# Minibinder against a Deltaproteobacteria aspartyl protease

Target, an aspartyl protease from unclassified Deltaproteobacteria: MADHPYRLDGELIIISVKLRGKLGSYNGKFVLDTGSSAIIIDHEIASDLGYSAKDGIGFSTVRSAVGKEKGYRLQIESIESLGQKTGSIEVRCHDLKEQGVEGLIGMSFLKQFKWCVDPEKQIISVK

Starting binder: MSLYEELGGDPEVYFAVVLEVWLALGDDDDEERIKDPKLRKLYRKHRDEFRAFIAEMEKEANQ

Predicted starting complex, target first:
């Protein structure tokens, strides 16, 4: 079992991630969000990895208090977090400026291994 | 000539152009938001085809 410390931003659990794309890698701080089915990244991170909407493989929408917000689905080379690496993974690219986060890690990644949160130690344990 | 034919009959190019237009229209689907004049002209020329494809893709995205 490996333990990974996490940080709190208010009540949000923030974990380290590494994304890899066409132009290299990006080291980010993402919200762990079991309420999301998807990995969502800010569209500027997709640009840093060498992608744009022209590389999109689908339409993506998220709903906010002010309505739907448009984005696109994109396949990147890999994501690594919590000691786990997944290649050839789909992300959703959106403008996250108002949310104030770089991205969210949802169940599409998290379902692949056993993990638990220990809030007293502020760690995520992965088996 | 259809939009598909005008784009060379390439499904990847077709999808990419429609996605780019959909994003450029913004949340209120306003063609005046399309800043690239070539893309805006293409949209106006093929408005019905763009709208039909976009509606189908949005319907699938909501399921």
């Amino acid at each position: 079992m490996a333990d990974h410390p996490y940080r709190l931003d208010g009540e949000l659990i923030i974990i380290s991630v590494k994304l890899r794309g066409k132009l290299g890698s990006y080291n980010g701080k993402f919200v762990l969000d079991t309420g999301s089915s998807a990995i969502i990244i800010d569209h500027e991170i997709a640009s840093d990895l060498g992608y744009s909407a022209k590389d999109g493989i689908g339409f993506s929408t998220v709903r906010s208090a002010v309505g739907k917000e448009k984005g696109y689905r994109l396949q990147i080379e890999s994501i690594e977090s919590l000691g786990q690496k997944t290649g050839s993974i789909e992300v959703r690219c959106h403008d996250l400026k108002e949310q104030g986060v770089e991205g969210l890690i949802g169940m599409s990644f998290l379902k692949q291994f056993k993990w638990c949160v220990d809030p007293e130690k502020q760690i995520i344990s992965v088996k | 000539m259809s939009l598909y034919e005008e784009l060379g009959g390439d499904p990847e190019v077709y999808f990419a152009v429609v996605l780019e237009v959909w994003l450029a229209l913004g949340d209120d689907d306003d063609e005046e938001r399309i800043k690239d004049p070539k893309l805006r002209k293409l949209y106006r020329k093929h408005r019905d085809e763009f709208r039909a494809f976009i509606a189908e893709m949005e319907k699938e995205a909501n399921q």

All structures and effects on binding described here came from computational prediction, not from experiments.

## Variant 1

In the p.Leu19Ala, p.Asp27Glu, p.Ala61Pro and p.Asn62His variant, predicted recognition of the target was far poorer than in the starting design. No reliable pose emerged. Binder Leu19, in helix 2, had rested against target Gly56, Phe59 and Tyr72, whereas the three loop residues only grazed the target, making the lost leucine the likeliest cause.

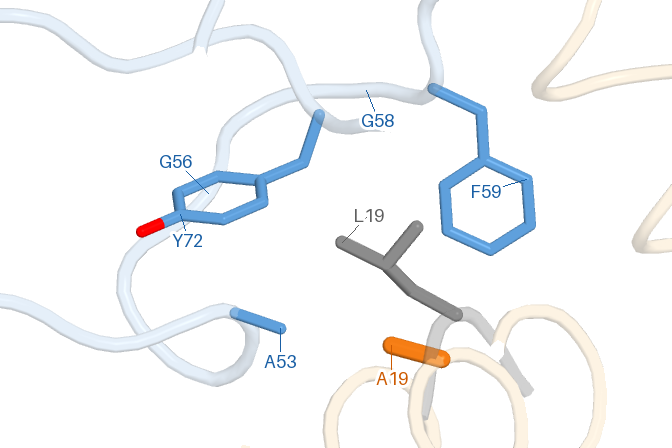
p.Leu19Ala near target Gly56, Phe59 and Tyr72, with the old side chain gray, the new one orange and target residues blue. These views use one predicted model apiece and draw its polar contacts as dashes; only those that persist from model to model count as bonds in the text.

## Variant 2

Carrying p.Leu19Lys alone, the binder was predicted to bind far worse than the starting design. It could not be placed with confidence. The aromatic surface of target Phe59 and Tyr72 probably suited a compact hydrocarbon better than a flexible, charged side chain.

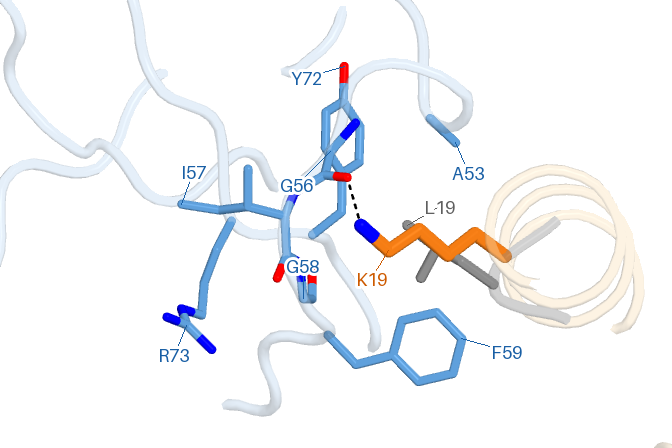
p.Leu19Lys near target Gly56, Phe59 and Tyr72.

## Variant 3

Relative to the starting design, p.Phe15Leu, p.Ala16Thr, p.Leu23Phe and p.Asp29Tyr made a much poorer predicted binder. Its position was uncertain. The replacements altered three helix 2 residues that had met target Ile57 to Phe59, Lys54 and Lys70 to Tyr72, respectively, and removed the loop's salt bridge to target Lys70. Their effects could not be separated.

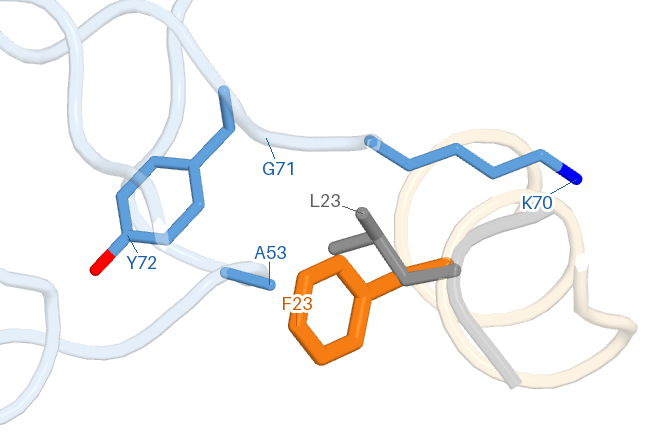
p.Leu23Phe near target Lys70, Gly71 and Tyr72.

## Variant 4

The p.Trp22Glu replacement was likely to be highly detrimental to binding, compared with the starting design. No dependable pose was found. In helix 2, binder Trp22 had lain against target Phe59, Thr61 and Lys70, with its backbone hydrogen-bonded to Lys70. Glutamate could in principle pair with that lysine, but apparently could not substitute for the broad ring.

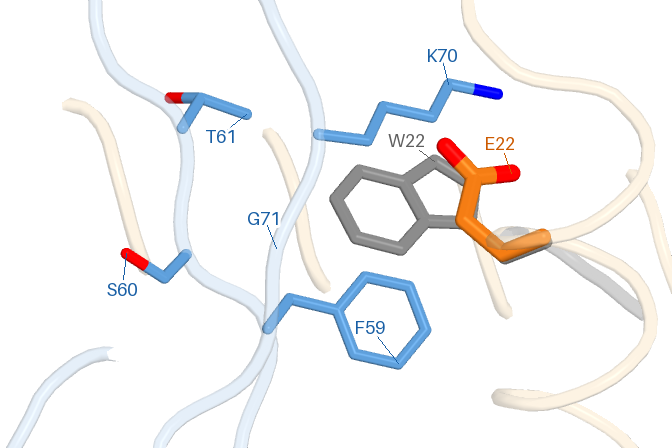
p.Trp22Glu, laid onto the earlier design's pose, near target Phe59, Thr61 and Lys70.

## Variant 5

In the model, p.Leu25Ile destabilized the complex relative to the starting design. This helix 2 position went from brushing target Lys70 to making a backbone hydrogen bond with it. However, binder Asp29 lost its salt bridge to Lys70, and binder Leu23 left target Tyr72. Branching next to the backbone may have shifted the helix end.

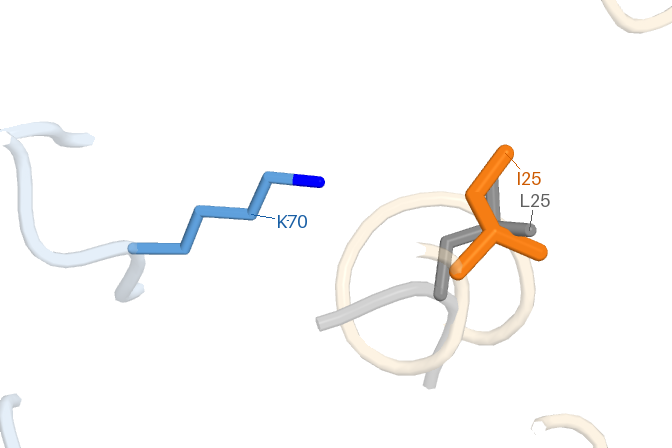
p.Leu25Ile near target Lys70.

## Variant 6

In the p.Glu60His and p.Gln63Asn variant, predicted recognition was better, and it replaced the starting design as the best design so far. Neither position had engaged the target steadily. Now the backbones of binder His60, in helix 3, and terminal Asn63 hydrogen-bonded to target Arg73 and Arg92, respectively.

Binder Ala61 gained contact with target Ser60 and a backbone pairing with target Thr61, while binder Asp27 bonded to the backbone of target Lys70. Together, the replacements seemed to settle the tail along a target strand.

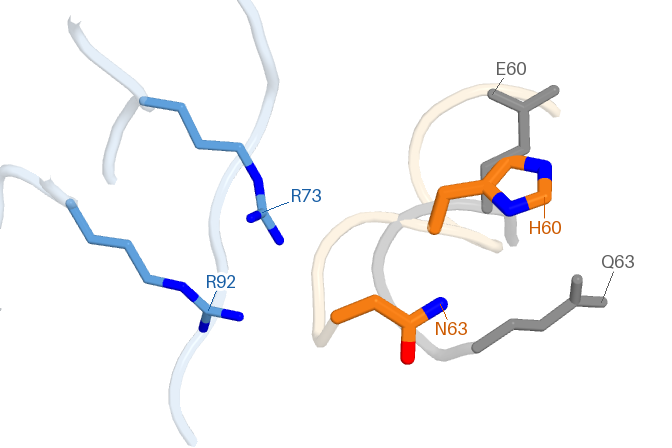
p.Gln63Asn and p.Glu60His near target Arg73 and Arg92, with the old binder laid onto the new pose.

## Variant 7

Carrying p.Asp29Asn and p.Ile54Val, the binder was expected to bind worse than the best design so far. The neutral loop asparagine kept only a hydrogen bond to target Lys70, where aspartate had formed salt bridges with Lys68 and Lys70. The shorter valine in helix 3 lost a faint contact with target Phe59. Binder Ala61 also lost its strand pairing, which may have mattered more.

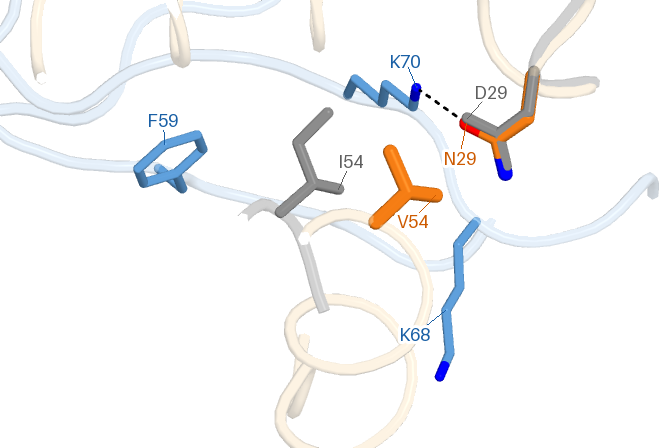
p.Asp29Asn and p.Ile54Val near target Phe59, Lys68 and Lys70.

## Variant 8

Relative to the best design so far, p.Glu58Ala and p.Ala61Ser made a far poorer predicted binder. Helix 3 lost its salt bridge to target Lys68. Binder Ser61 kept the backbone pairing and added a hydrogen bond to target Thr61, but binder Trp22 and Leu23 lost contact with target Thr61 and Tyr72, respectively. The extra polar bond apparently did not compensate.

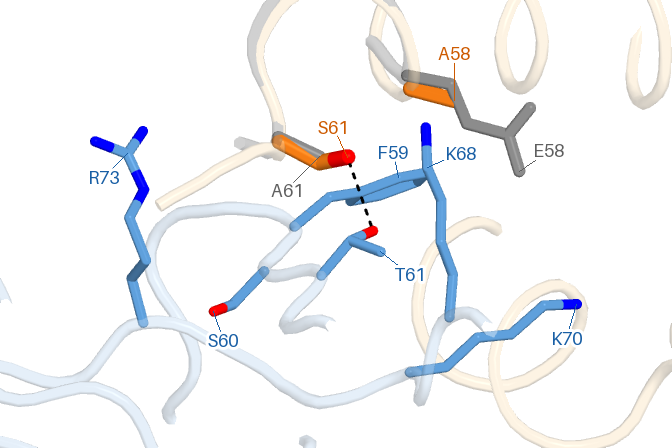
p.Ala61Ser and p.Glu58Ala near target Ser60, Thr61 and Lys68.

## Variant 9

Together, p.Leu19Ile, p.Asp27Asn, p.Asp29Asn and p.Ala61Ile were likely to be very detrimental to binding, compared with the best design so far. Binder Ile19 met target Gly58 instead of Tyr72, suggesting that shape mattered as well as hydrophobicity. The loop asparagines hydrogen-bonded to target Glu69 and Lys70 without salt bridges, and the bulkier binder Ile61 lost the backbone pairing with target Thr61.

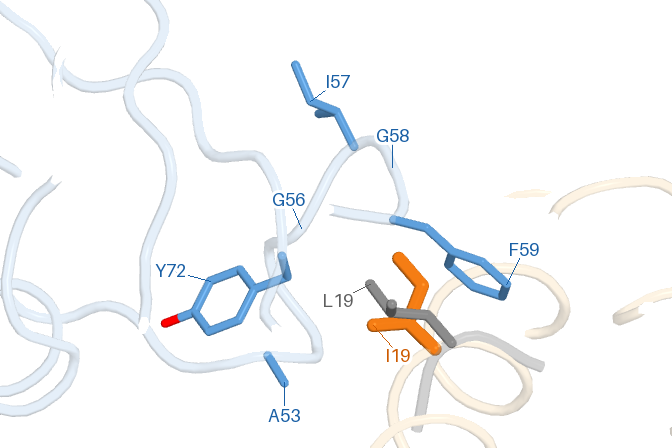
p.Leu19Ile near target Gly58, Phe59 and Tyr72.

## Variant 10

The p.Glu58Arg and p.Ala61Ser pair greatly destabilized the modelled complex relative to the best design so far. Binder Arg58 swapped the salt bridge with target Lys68 for one with Glu69, but brought positive charge close to Lys70. Binder Ser61 again hydrogen-bonded to target Thr61. Since both serine variants also removed Glu58, neither position could be singled out.

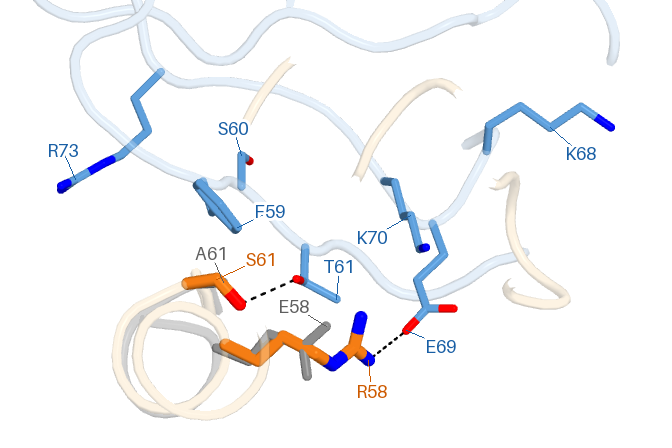
p.Ala61Ser and p.Glu58Arg near target Thr61, Lys68, Glu69 and Lys70.

## Variant 11

In the p.Asp29Gly and p.Met57Gln variant, predicted recognition was poorer than in the best design so far. Glycine gave up the loop's salt bridges to target Lys68 and Lys70, while glutamine in helix 3 lay against target Phe59 as methionine had. Binder Leu23, Asp27 and Ala61 also lost contacts, so the cause was unclear.

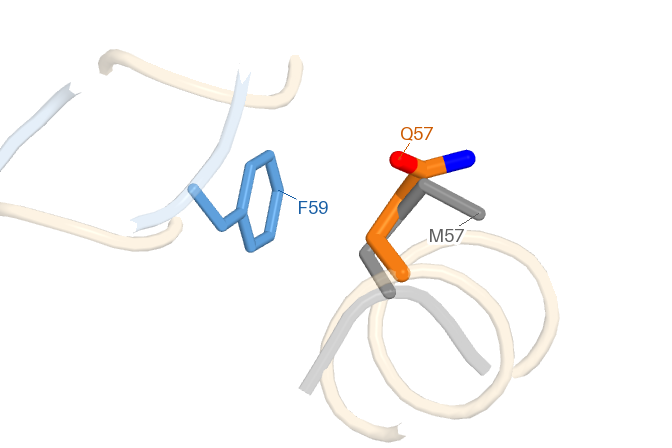
p.Met57Gln near target Phe59.

## Variant 12

Carrying p.Leu19Gln, p.Leu23Phe, p.Asp29Glu and p.Ala61Lys, the binder was predicted to bind much worse than the best design so far. No trustworthy pose remained to inspect. A polar amide facing target Phe59 and Tyr72 was a plausible cause, as was crowding by the larger side chains at binder positions 23 and 61.

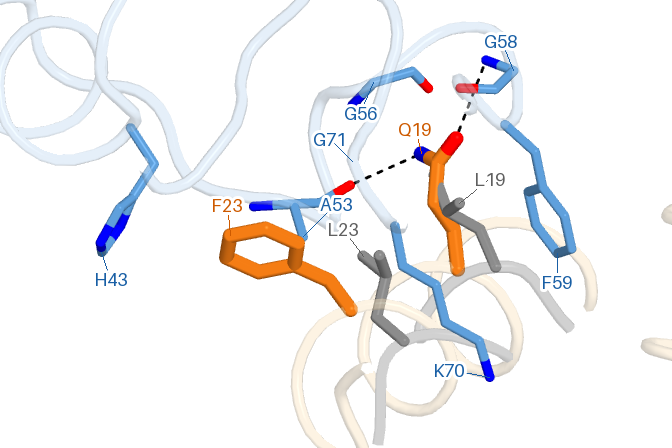
p.Leu19Gln and p.Leu23Phe near target Gly56, Phe59, Lys70 and Gly71.

## Variant 13

Relative to the best design so far, p.Leu19Met, p.His60Lys, p.Ala61Met and p.Asn63Ala made a much poorer predicted binder. Binder Met19 still reached target Phe59 and Tyr72, but traded Gly56 for Ala53 and Gly58. The three replaced residues near the C-terminus lost their backbone bonds to target Thr61, Arg73 and Arg92, probably loosening the tail.

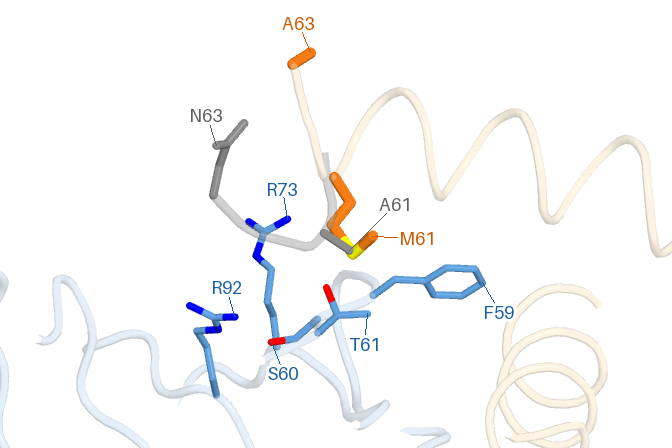
p.Ala61Met and p.Asn63Ala near target Thr61, Arg73 and Arg92.

## Variant 14

The combination of p.Leu19Ala and p.Asn62Asp was likely to be strongly detrimental to binding, compared with the best design so far. Binder Ala19 only skimmed target Phe59 and no longer reached Gly56 or Tyr72, presumably leaving a gap. In the tail, binder Asp62 kept the hydrogen bond to target Thr61 but lost the backbone bond to target Arg92.

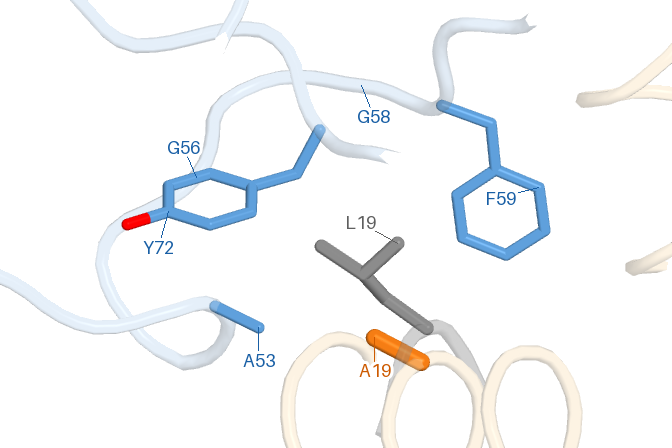
p.Leu19Ala near target Gly56, Phe59 and Tyr72.

## Variant 15

Together, p.Ser2Thr, p.Glu12Gln, p.Met57Gln and p.Asn62Asp stabilized the modelled complex, giving a new best design so far. Binder positions 2 and 12 stayed clear of the target, and binder Gln57 preserved the contact with target Phe59. Binder Asp62 kept asparagine's bonds to target Thr61 and Arg92 and added a salt bridge to target Arg63. That pairing may have helped, though it was not isolated. The result also pointed to the alanine as the liability in variant 14.

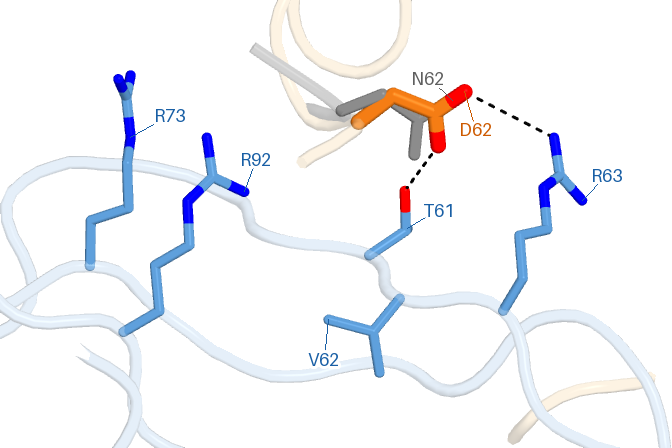
p.Asn62Asp near target Thr61, Arg63 and Arg92.

## Variant 16

In the p.Ala16Val variant, predicted recognition was better, making it the best design so far. Alanine in helix 2 had hardly reached target Lys54, whereas valine nestled against it. The added methyl groups probably covered the hydrocarbon stem of the lysine.

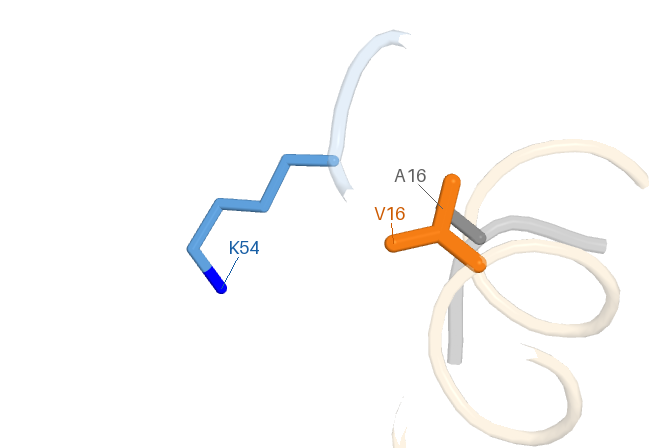
p.Ala16Val near target Lys54.

## Variant 17

Carrying p.Val13Ala, p.Leu23Ile, p.Asp29Leu and p.Arg40Lys, the binder was expected to bind far worse than the best design so far. Binder Ile23 shifted from target Lys70 toward Tyr72, and binder Leu29 could not form aspartate's salt bridge with Lys70. A hydrophobic residue may have suited this loop poorly. Binder positions 13 and 40 had no lasting target contact before or after, so contacts could not reveal their role.

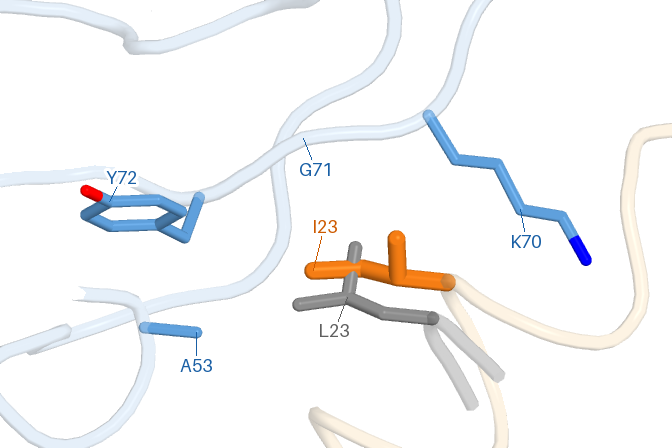
p.Leu23Ile near target Lys70, Gly71 and Tyr72.

## Variant 18

Relative to the best design so far, p.Glu20Asn, p.Leu23Ile, p.Asp29Gly and p.Arg33Asn made a roughly equivalent predicted binder, which was not carried forward. Binder positions 20 and 29 lost their salt bridges to target Lys54 and Lys70, respectively. Binder Ile23 only grazed Lys70, and loop position 33 stayed off the target. New contacts from binder Gln12 to target Lys54 may have compensated, but neither salt bridge appeared indispensable.

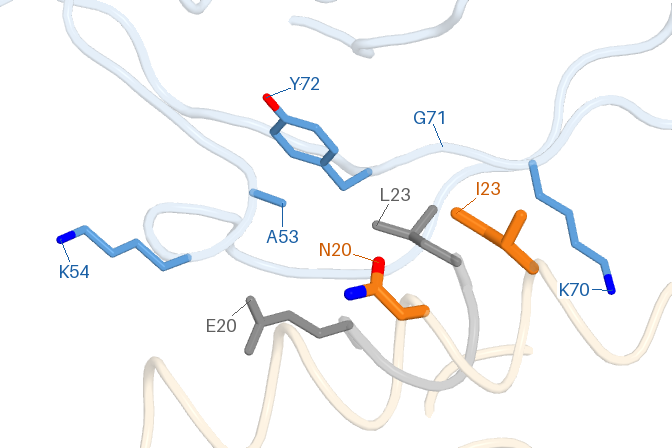
p.Leu23Ile and p.Glu20Asn near target Lys54, Lys70 and Gly71.

## Variant 19

The p.Phe15Leu and p.Asp62Pro pair was likely to be detrimental to binding, compared with the best design so far. The smaller binder Leu15 kept target Ile57 and Phe59 but lost Gly58. Binder Pro62 leaned on target Arg92 instead of hydrogen-bonding to target Thr61, and neighboring Ala61 lost contact with target Phe59 and Ser60. Either replacement could have been responsible.

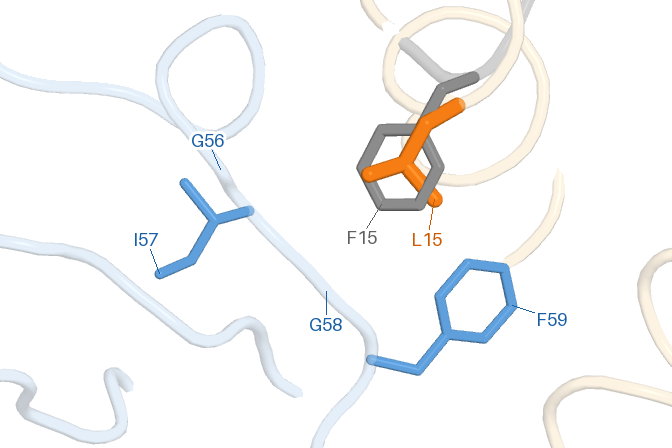
p.Phe15Leu near target Ile57, Gly58 and Phe59.

## Final design and what the predictions favor

Variant 16 was the best overall, with a confidently modelled interface and far better predicted binding than the start. It carried p.Ser2Thr, p.Glu12Gln, p.Ala16Val, p.Met57Gln, p.Glu60His, p.Asn62Asp and p.Gln63Asn.

Final binder: MTLYEELGGDPQVYFVVVLEVWLALGDDDDEERIKDPKLRKLYRKHRDEFRAFIAEQEKHADN

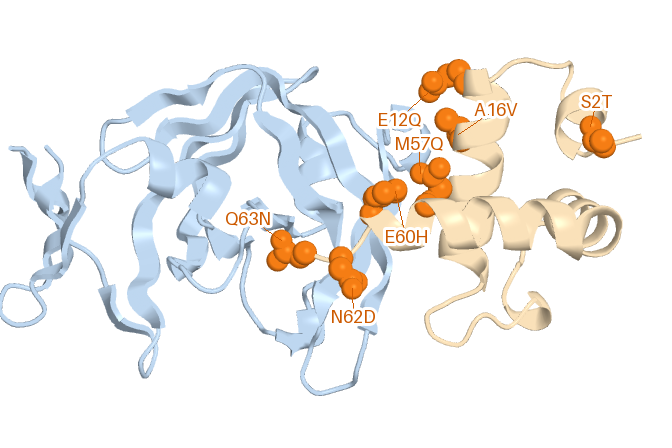
The whole final complex, with the target pale blue, the binder pale orange and side chains that differ from the start as orange spheres.

The predictions favored a hydrophobic helix 2 face around target Phe59, with leucine at binder position 19 and tryptophan at 22, flanked by Phe15 and Leu23. Valine at 16 suited target Lys54. Binder Glu20 and Asp29 complemented target Lys54 and Lys70, although these charges could be traded away in one combination.

They also favored a tail whose backbone paired with target Thr61 and reached target Arg73 and Arg92, with a small alanine at binder position 61 among polar His60, Asp62 and Asn63.

The clearest changes to avoid in the binder were lysine at 19, glutamate at 22 and isoleucine at 25. Every other variant altering Leu19, Glu58 or Ala61 was also predicted to bind far worse, though always with accompanying replacements.